A protein surface that mixes aliphatic side chains with acidic and basic ones poses a particular problem: a binder must cover the nonpolar atoms without stripping water from charges it cannot compensate. The site considered here, formed by a helical region and neighbouring loops of an ANTAR domain-containing protein from Intrasporangiaceae, was of this kind. The binder was a 116-residue nanobody. All structures and binding effects were computed, and none was measured.

Target sequence: MVAKQPRIEDEAHEPDLDTLRERADEAEVRASASDERAGAQNARVDRLEERVDIHEELIAELQAEGSLSRKHAANLEQALRSARLIGSAVGIVMANRRVSEDVAFRTLGRASQNTNVKLRLVAEEVVRTGDVSPLPEL

Starting nanobody sequence: EVQLVESGGGLVQAGGSLRLFCAASGFTISNYLTAWLRQAPGKRREWVALISVSGIIFYADSVKDRFTISRDNAKNTVSLQMNSLKPEDTAIYFCARYKRLRFDLWGQGTQVTVSS

Predicted starting complex, target first:
Amino acid sequence: MVAKQPRIEDEAHEPDLDTLRERADEAEVRASASDERAGAQNARVDRLEERVDIHEELIAELQAEGSLSRKHAANLEQALRSARLIGSAVGIVMANRRVSEDVAFRTLGRASQNTNVKLRLVAEEVVRTGDVSPLPEL
Amino acid sequence: EVQLVESGGGLVQAGGSLRLFCAASGFTISNYLTAWLRQAPGKRREWVALISVSGIIFYADSVKDRFTISRDNAKNTVSLQMNSLKPEDTAIYFCARYKRLRFDLWGQGTQVTVSS
């Protein structure tokens, strides 16, 4: 249940219908634009997730056939987990800054270089906080 | 007021061990990634070890298998156990907090000297 914000002013005054329609139209335009941007970013995230899922399936198939050692398989699984985390951070940057995937990735890379903190950990911090404001501008 | 204070440094012979402590005051240390860095005379500051909020740990290759970073939430500290010390480990050791994608808070450092 979403609590409505209380009106603190004169409730005896009712806005005319044209004013209410205009406010509703403006709100719908802003919501629609936001939804469109969110939808585009969700589609990019979904494509990244699908590519990661395909690679995980291939790794499992190779393991079942005995083509990979336990050590190599563990290394690949860790690399895929890191790629998923970095992909999530890229998606967050793309959505918040309205930039391309390449620009978002390079932004995270620069943040990593600025502090010599591995990209995975920069990505983890962005995913954990949802905050892109500390990231450099390109 | 927020601060980090390093302690536990000193003089030790090669092959010996030291344990460094980084005490946080004014904030909860486990809410941030904490790193140990060091600076030898005439050298650039280099990272040594770090521990993330989620507990992920990384070491520089030069100290891997000899140094161990750990965090004690009850004491609000991060520590660095340094074993099998070499003269090359001689440096001022600093702890630093990672916040908003930069190291925004540093201790004053503690000197570690490893003699032959």

Numbering ran sequentially along each chain and followed no antibody convention. In the starting model, nanobody L33 (CDR1) and L50, I56 and F58 (CDR2) surrounded target L121, with F58 also reaching K118. Elsewhere in CDR2, V53 lay against target R128 and S54 hydrogen-bonded to E124. In CDR3, Y98 and F103 covered target T115 and V117, R100 paired with D131, and L101 rested on V122, E125, P134 and L135. Each step introduced nanobody substitutions into the template, the best design up to that point, and was compared with it.

In step 1, the S52G/Y98R mutant was classified as strongly affinity-reducing by prediction. S52 in CDR2 had only grazed target L121 and E124, whereas Y98 had covered T115 and V117. The variant could not be placed reliably on the target. Exchanging a ring for a charge beside valine may have been costly, but the two substitutions were not separated.

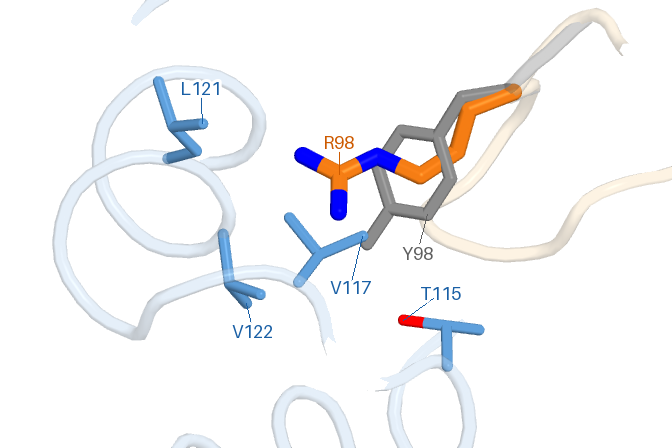
Y98R on the template's pose near target T115, V117, L121 and V122, with the old side chain gray, the new one orange and target residues blue. Here and below, any dashes link polar atoms that lie close in one sampled model; a bond that most other predictions lack is treated as absent in the text.

In step 2, the predicted consequence of F58P/Y98R was greatly weakened binding. Rings that had contacted target K118 and L121 (F58) and T115 and V117 (Y98) were both removed, and no dependable complex emerged. Y98R was common to both steps, which made it suspect, although proline could also have distorted the CDR2 strand.

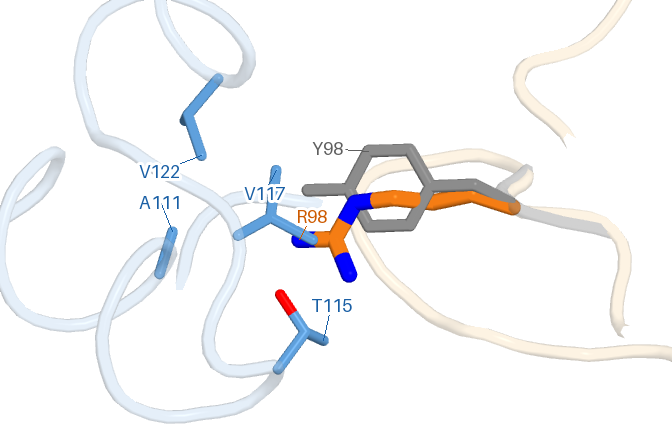
Y98R on the template's pose near target A111, T115, V117 and V122.

Introduced into the template in step 3, L33I produced a large predicted loss in binding. L33 had rested on target L121, and its isomer left the binding mode unresolved. Because hydrophobicity was essentially unchanged, branching closer to the backbone may have spoiled the fit or the conformation of CDR1.

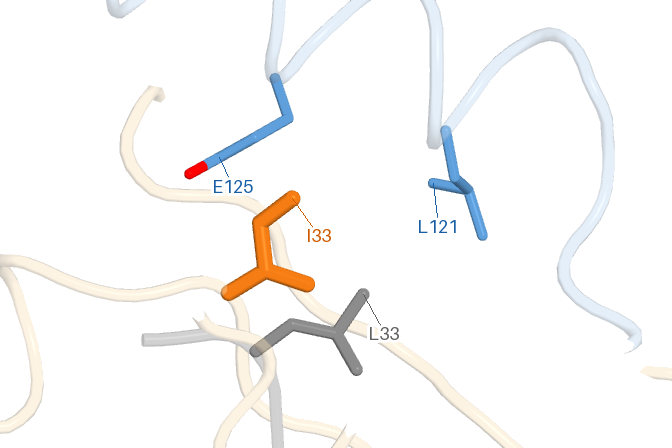
L33I with target L121 and E125.

The step 4 mutant, L101Y, was predicted to be affinity-enhancing. Tyrosine kept the leucine's contacts with target V122, E125, P134 and L135, added V126, and hydrogen-bonded to the backbone of D131. Nanobody Y98 also gained contact with target E125. The longer side chain apparently filled a largely nonpolar recess while finding a polar partner for its tip. L101Y entered the template.

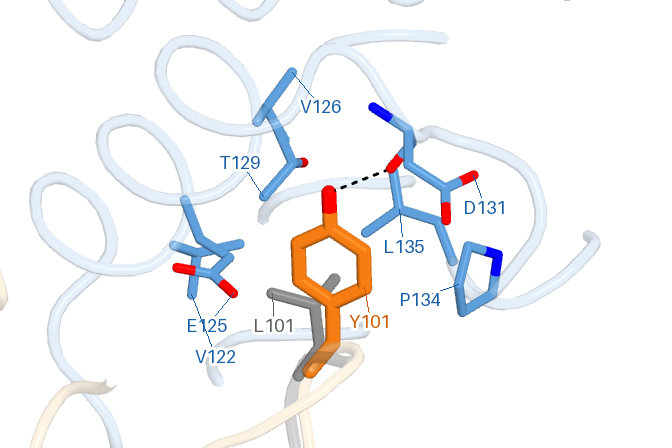
L101Y, with the old binder laid onto the new pose, among target V122, E125, V126, D131, P134 and L135.

In step 5, Y98W led to much weaker predicted binding. Y98 had lain against target T115, V117 and E125, but the tryptophan variant gave no trustworthy pose. The larger indole may have been difficult to accommodate in this template, and tyrosine was retained.

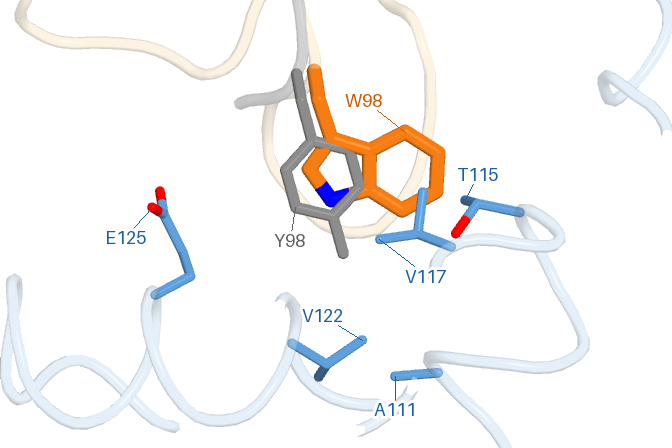
Y98W on the template's pose near target T115, V117, V122 and E125.

Placed in the template in step 6, F103Y produced a predicted gain in binding. F103 had touched target T115 and V117, whereas Y103 stayed against T115 and hydrogen-bonded to its backbone. The nanobody shifted, and its S52 gave up a hydrogen bond to target E124 while settling against L121. The new backbone bond plausibly outweighed the lost contacts, and F103Y was carried forward.

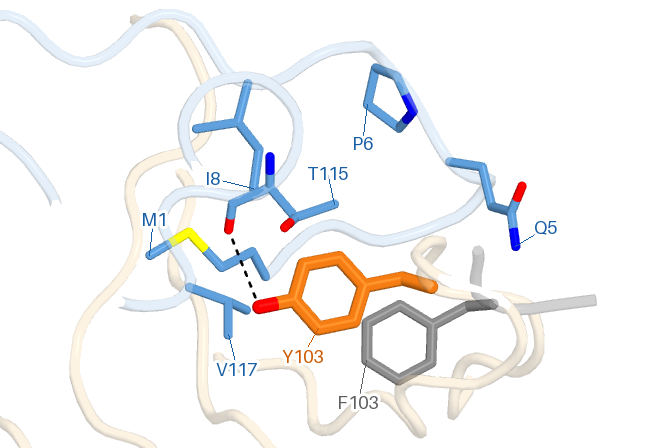
F103Y with target T115 and V117 and the N-terminal residues M1, Q5, P6 and I8.

The step 7 mutant, Y101F, was classed as affinity-reducing in the prediction. Phenylalanine preserved the packing against target V122, E125, V126, P134 and L135, but the hydrogen bond to the D131 backbone disappeared and the pose moved. Since only the hydroxyl had been removed, the comparison suggested that tyrosine contributed more than bulk.

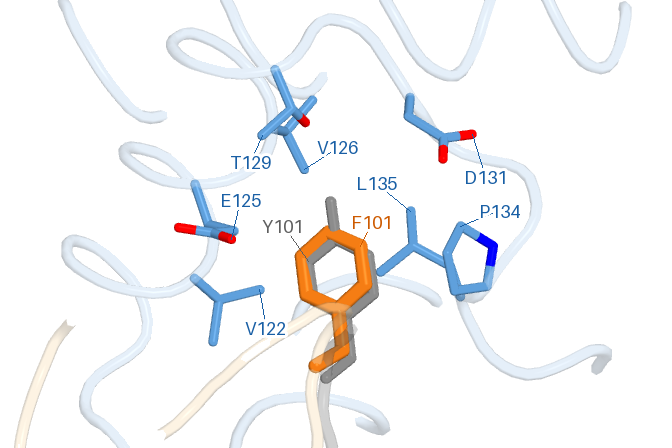
Y101F among target V122, E125, V126, D131, P134 and L135.

In step 8, the computed consequence of R100Y was severely weakened binding. Tyrosine still leaned on target P134, as arginine had, but the salt bridge to D131 was lost and the nanobody was repositioned. A neutral ring apparently could not replace a positive charge opposite this aspartate.

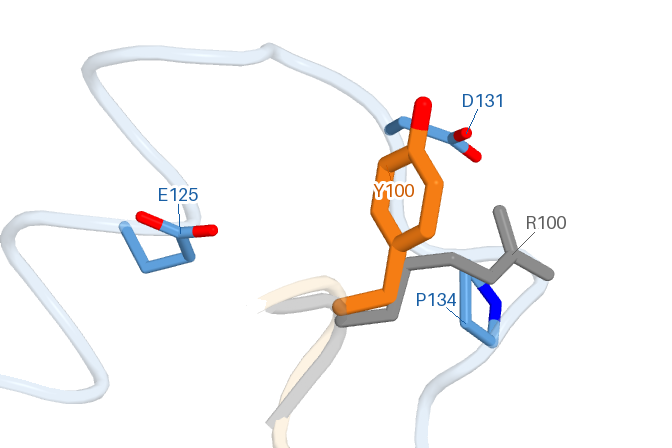
R100Y, with the old binder laid onto the new pose, near target E125, D131 and P134.

Introduced in step 9, S54D/Y103F caused a large loss in predicted binding. S54 and Y103 had hydrogen-bonded to target E124 and the T115 backbone, respectively, and the double mutant had no well-defined pose. It differed from the step 4 design, which did have one, only by S54D. This implicated the aspartate, probably through repulsion by target E124.

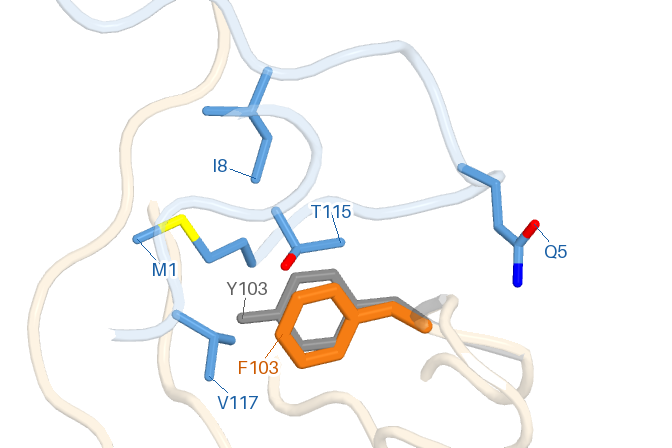
Y103F on the template's pose near target M1, Q5, I8, T115 and V117.

In step 10, the L33E/D104K mutant was predicted to be strongly affinity-reducing. L33 had contacted target L121, while D104 in CDR3 had no persistent partner on the target. No reliable complex was obtained. A carboxylate pressed against leucine was the more obvious liability, although an effect of the charge reversal on CDR3 could not be excluded.

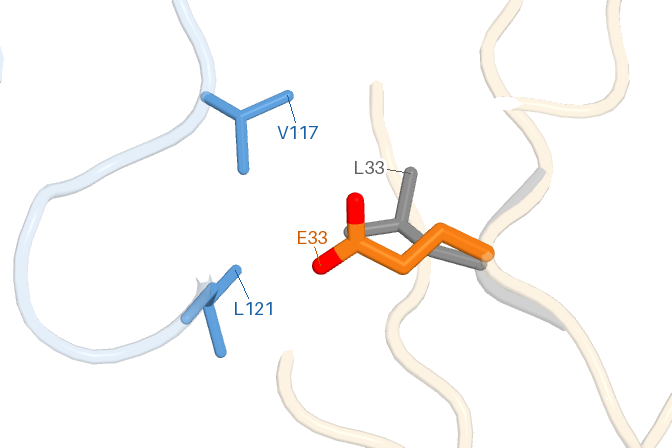
L33E on the template's pose near target V117 and L121.

In step 11, Y101D resulted in greatly weakened predicted binding. The variant lacked the ring that had spanned target V122, E125, V126, P134 and L135 and the hydroxyl that had reached D131, and its placement was uncertain. Aspartate was presumably too short for the recess, and its charge was ill suited to neighbours that were nonpolar or acidic.

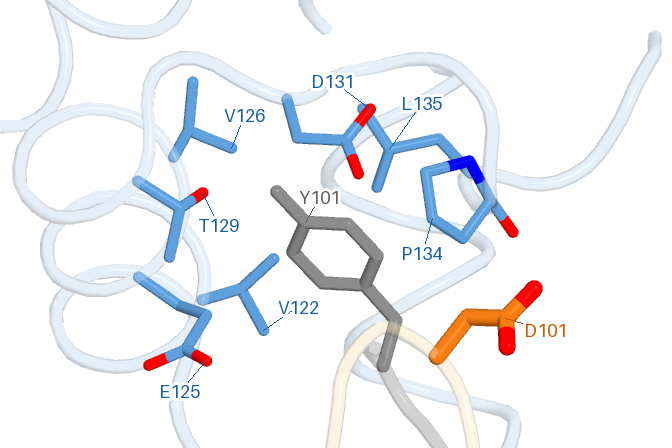
Y101D on the template's pose among target V122, E125, V126, D131, P134 and L135.

Added to the template in step 12, I56V/Y101K produced a steep predicted loss in binding. The pair shortened a side chain that had touched target L121 and replaced the tyrosine in the V122/V126/L135 recess with a flexible cation. The complex could not be modelled with confidence. The result agreed with a preference for tyrosine at position 101, but a cost from I56V remained possible.

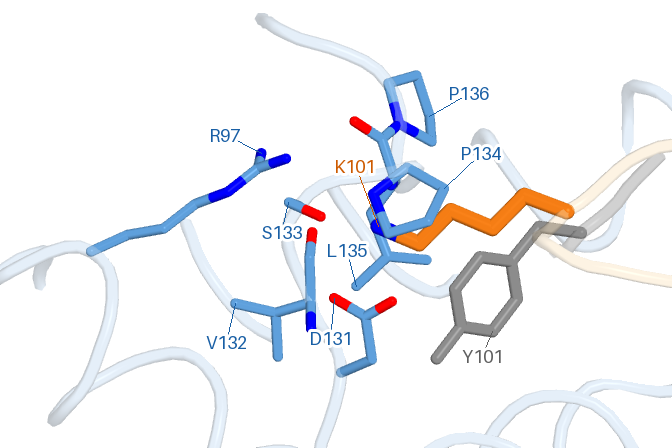
Y101K on the template's pose near target R97, D131, S133, P134 and L135.

The step 13 mutant, F58E, was classified by prediction as affinity-enhancing. F58 had lain against target K118 and L121. Glutamate relinquished L121 but remained alongside K118 and formed a salt bridge with it, in an adjusted pose. Charge complementarity seemed to suit this position better than additional cover for the leucine, and F58E joined the template.

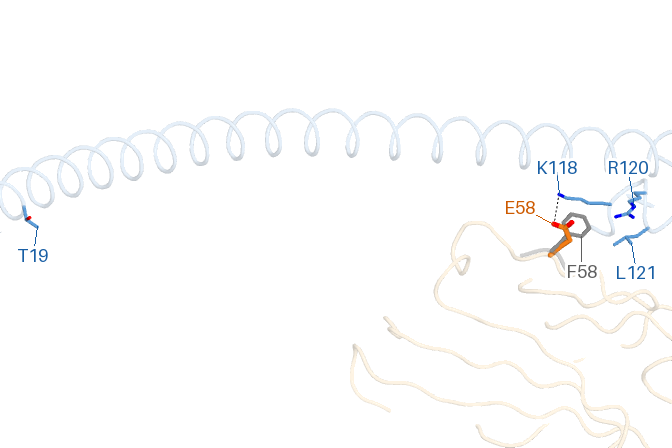
F58E with target T19, K118, R120 and L121.

In step 14, the modelled consequence of S52M was much weaker binding. S52 had sat against target L121, but methionine lay on E124 and the pose changed. Nanobody S54 lost its hydrogen bond to target E124, I56 left L121, and E58 lost its packing on K118. A new salt bridge from E58 to target R120 and a contact from Y103 to V117 did not compensate. The larger side chain probably pushed CDR2 out of its seat.

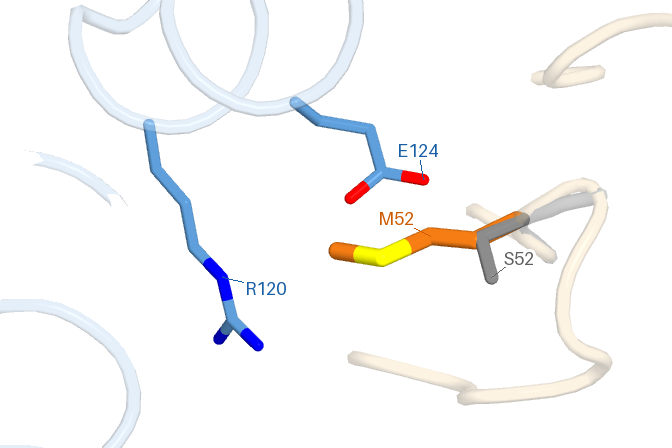
S52M, with the old binder laid onto the new pose, near target R120 and E124.

Introduced into the template in step 15, L50N/Y98W produced a predicted gain in binding. L50 had rested on target L121, whereas N50 only brushed N116, V117 and L121. W98 kept the tyrosine's contacts with T115 and V117, extended to V122 and E125, and hydrogen-bonded to T115. Y98W alone had been strongly unfavorable in step 5, so its effect appeared to depend on context. L50N may have made room for the indole, but F103Y and F58E had also been acquired in the interval, and neither new substitution was tested alone in this background. Both were retained.

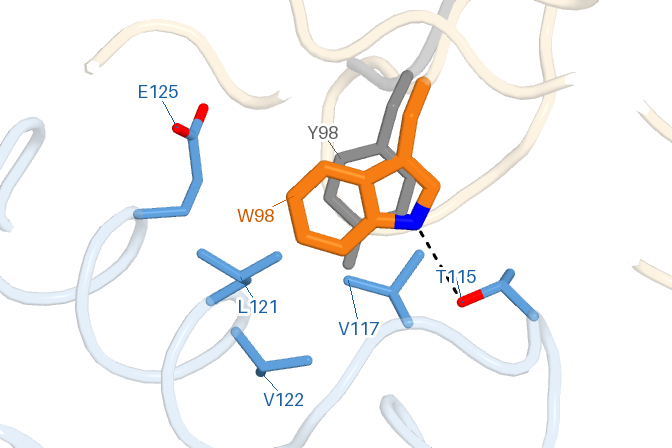
Y98W with target T115, V117, L121, V122 and E125.

The best design overall was therefore L50N/F58E/Y98W/L101Y/F103Y, which was predicted to bind far better than the starting nanobody and had a confidently modelled interface. In that model, nanobody L33 lay against target V117 and framework W47 against N116. E58 still packed against target K118, although the salt bridge of step 13 was not evident.

Final nanobody sequence: EVQLVESGGGLVQAGGSLRLFCAASGFTISNYLTAWLRQAPGKRREWVANISVSGIIEYADSVKDRFTISRDNAKNTVSLQMNSLKPEDTAIYFCARWKRYRYDLWGQGTQVTVSS

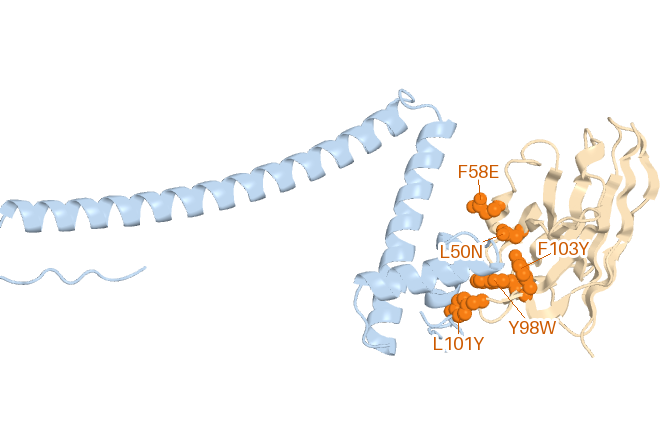
The whole final complex, with the target pale blue, the nanobody pale orange and side chains that differ from the start as orange spheres.

Taken together, the predictions favored a CDR3 whose aromatic residues both covered the target and hydrogen-bonded to it: tyrosine at 101, filling the V122/V126/P134/L135 recess and reaching the D131 backbone, and tyrosine at 103, bonded to the T115 backbone. Position 98 suited a ring over target T115 and V117, with tryptophan favored only in the background containing N50, E58 and Y103. Charges were favored opposite complementary ones, namely arginine at 100 facing target D131 and glutamate at 58 beside K118. The remaining CDR contacts were best served by leucine at 33, small serines at 52 and 54 near target L121 and E124, and the retained isoleucine at 56 on L121. The predictions argued against removing the hydroxyl or placing an acid at 101, losing the cation at 100, enlarging 52, setting a carboxylate at 54 opposite target E124, and introducing β-branching at 33.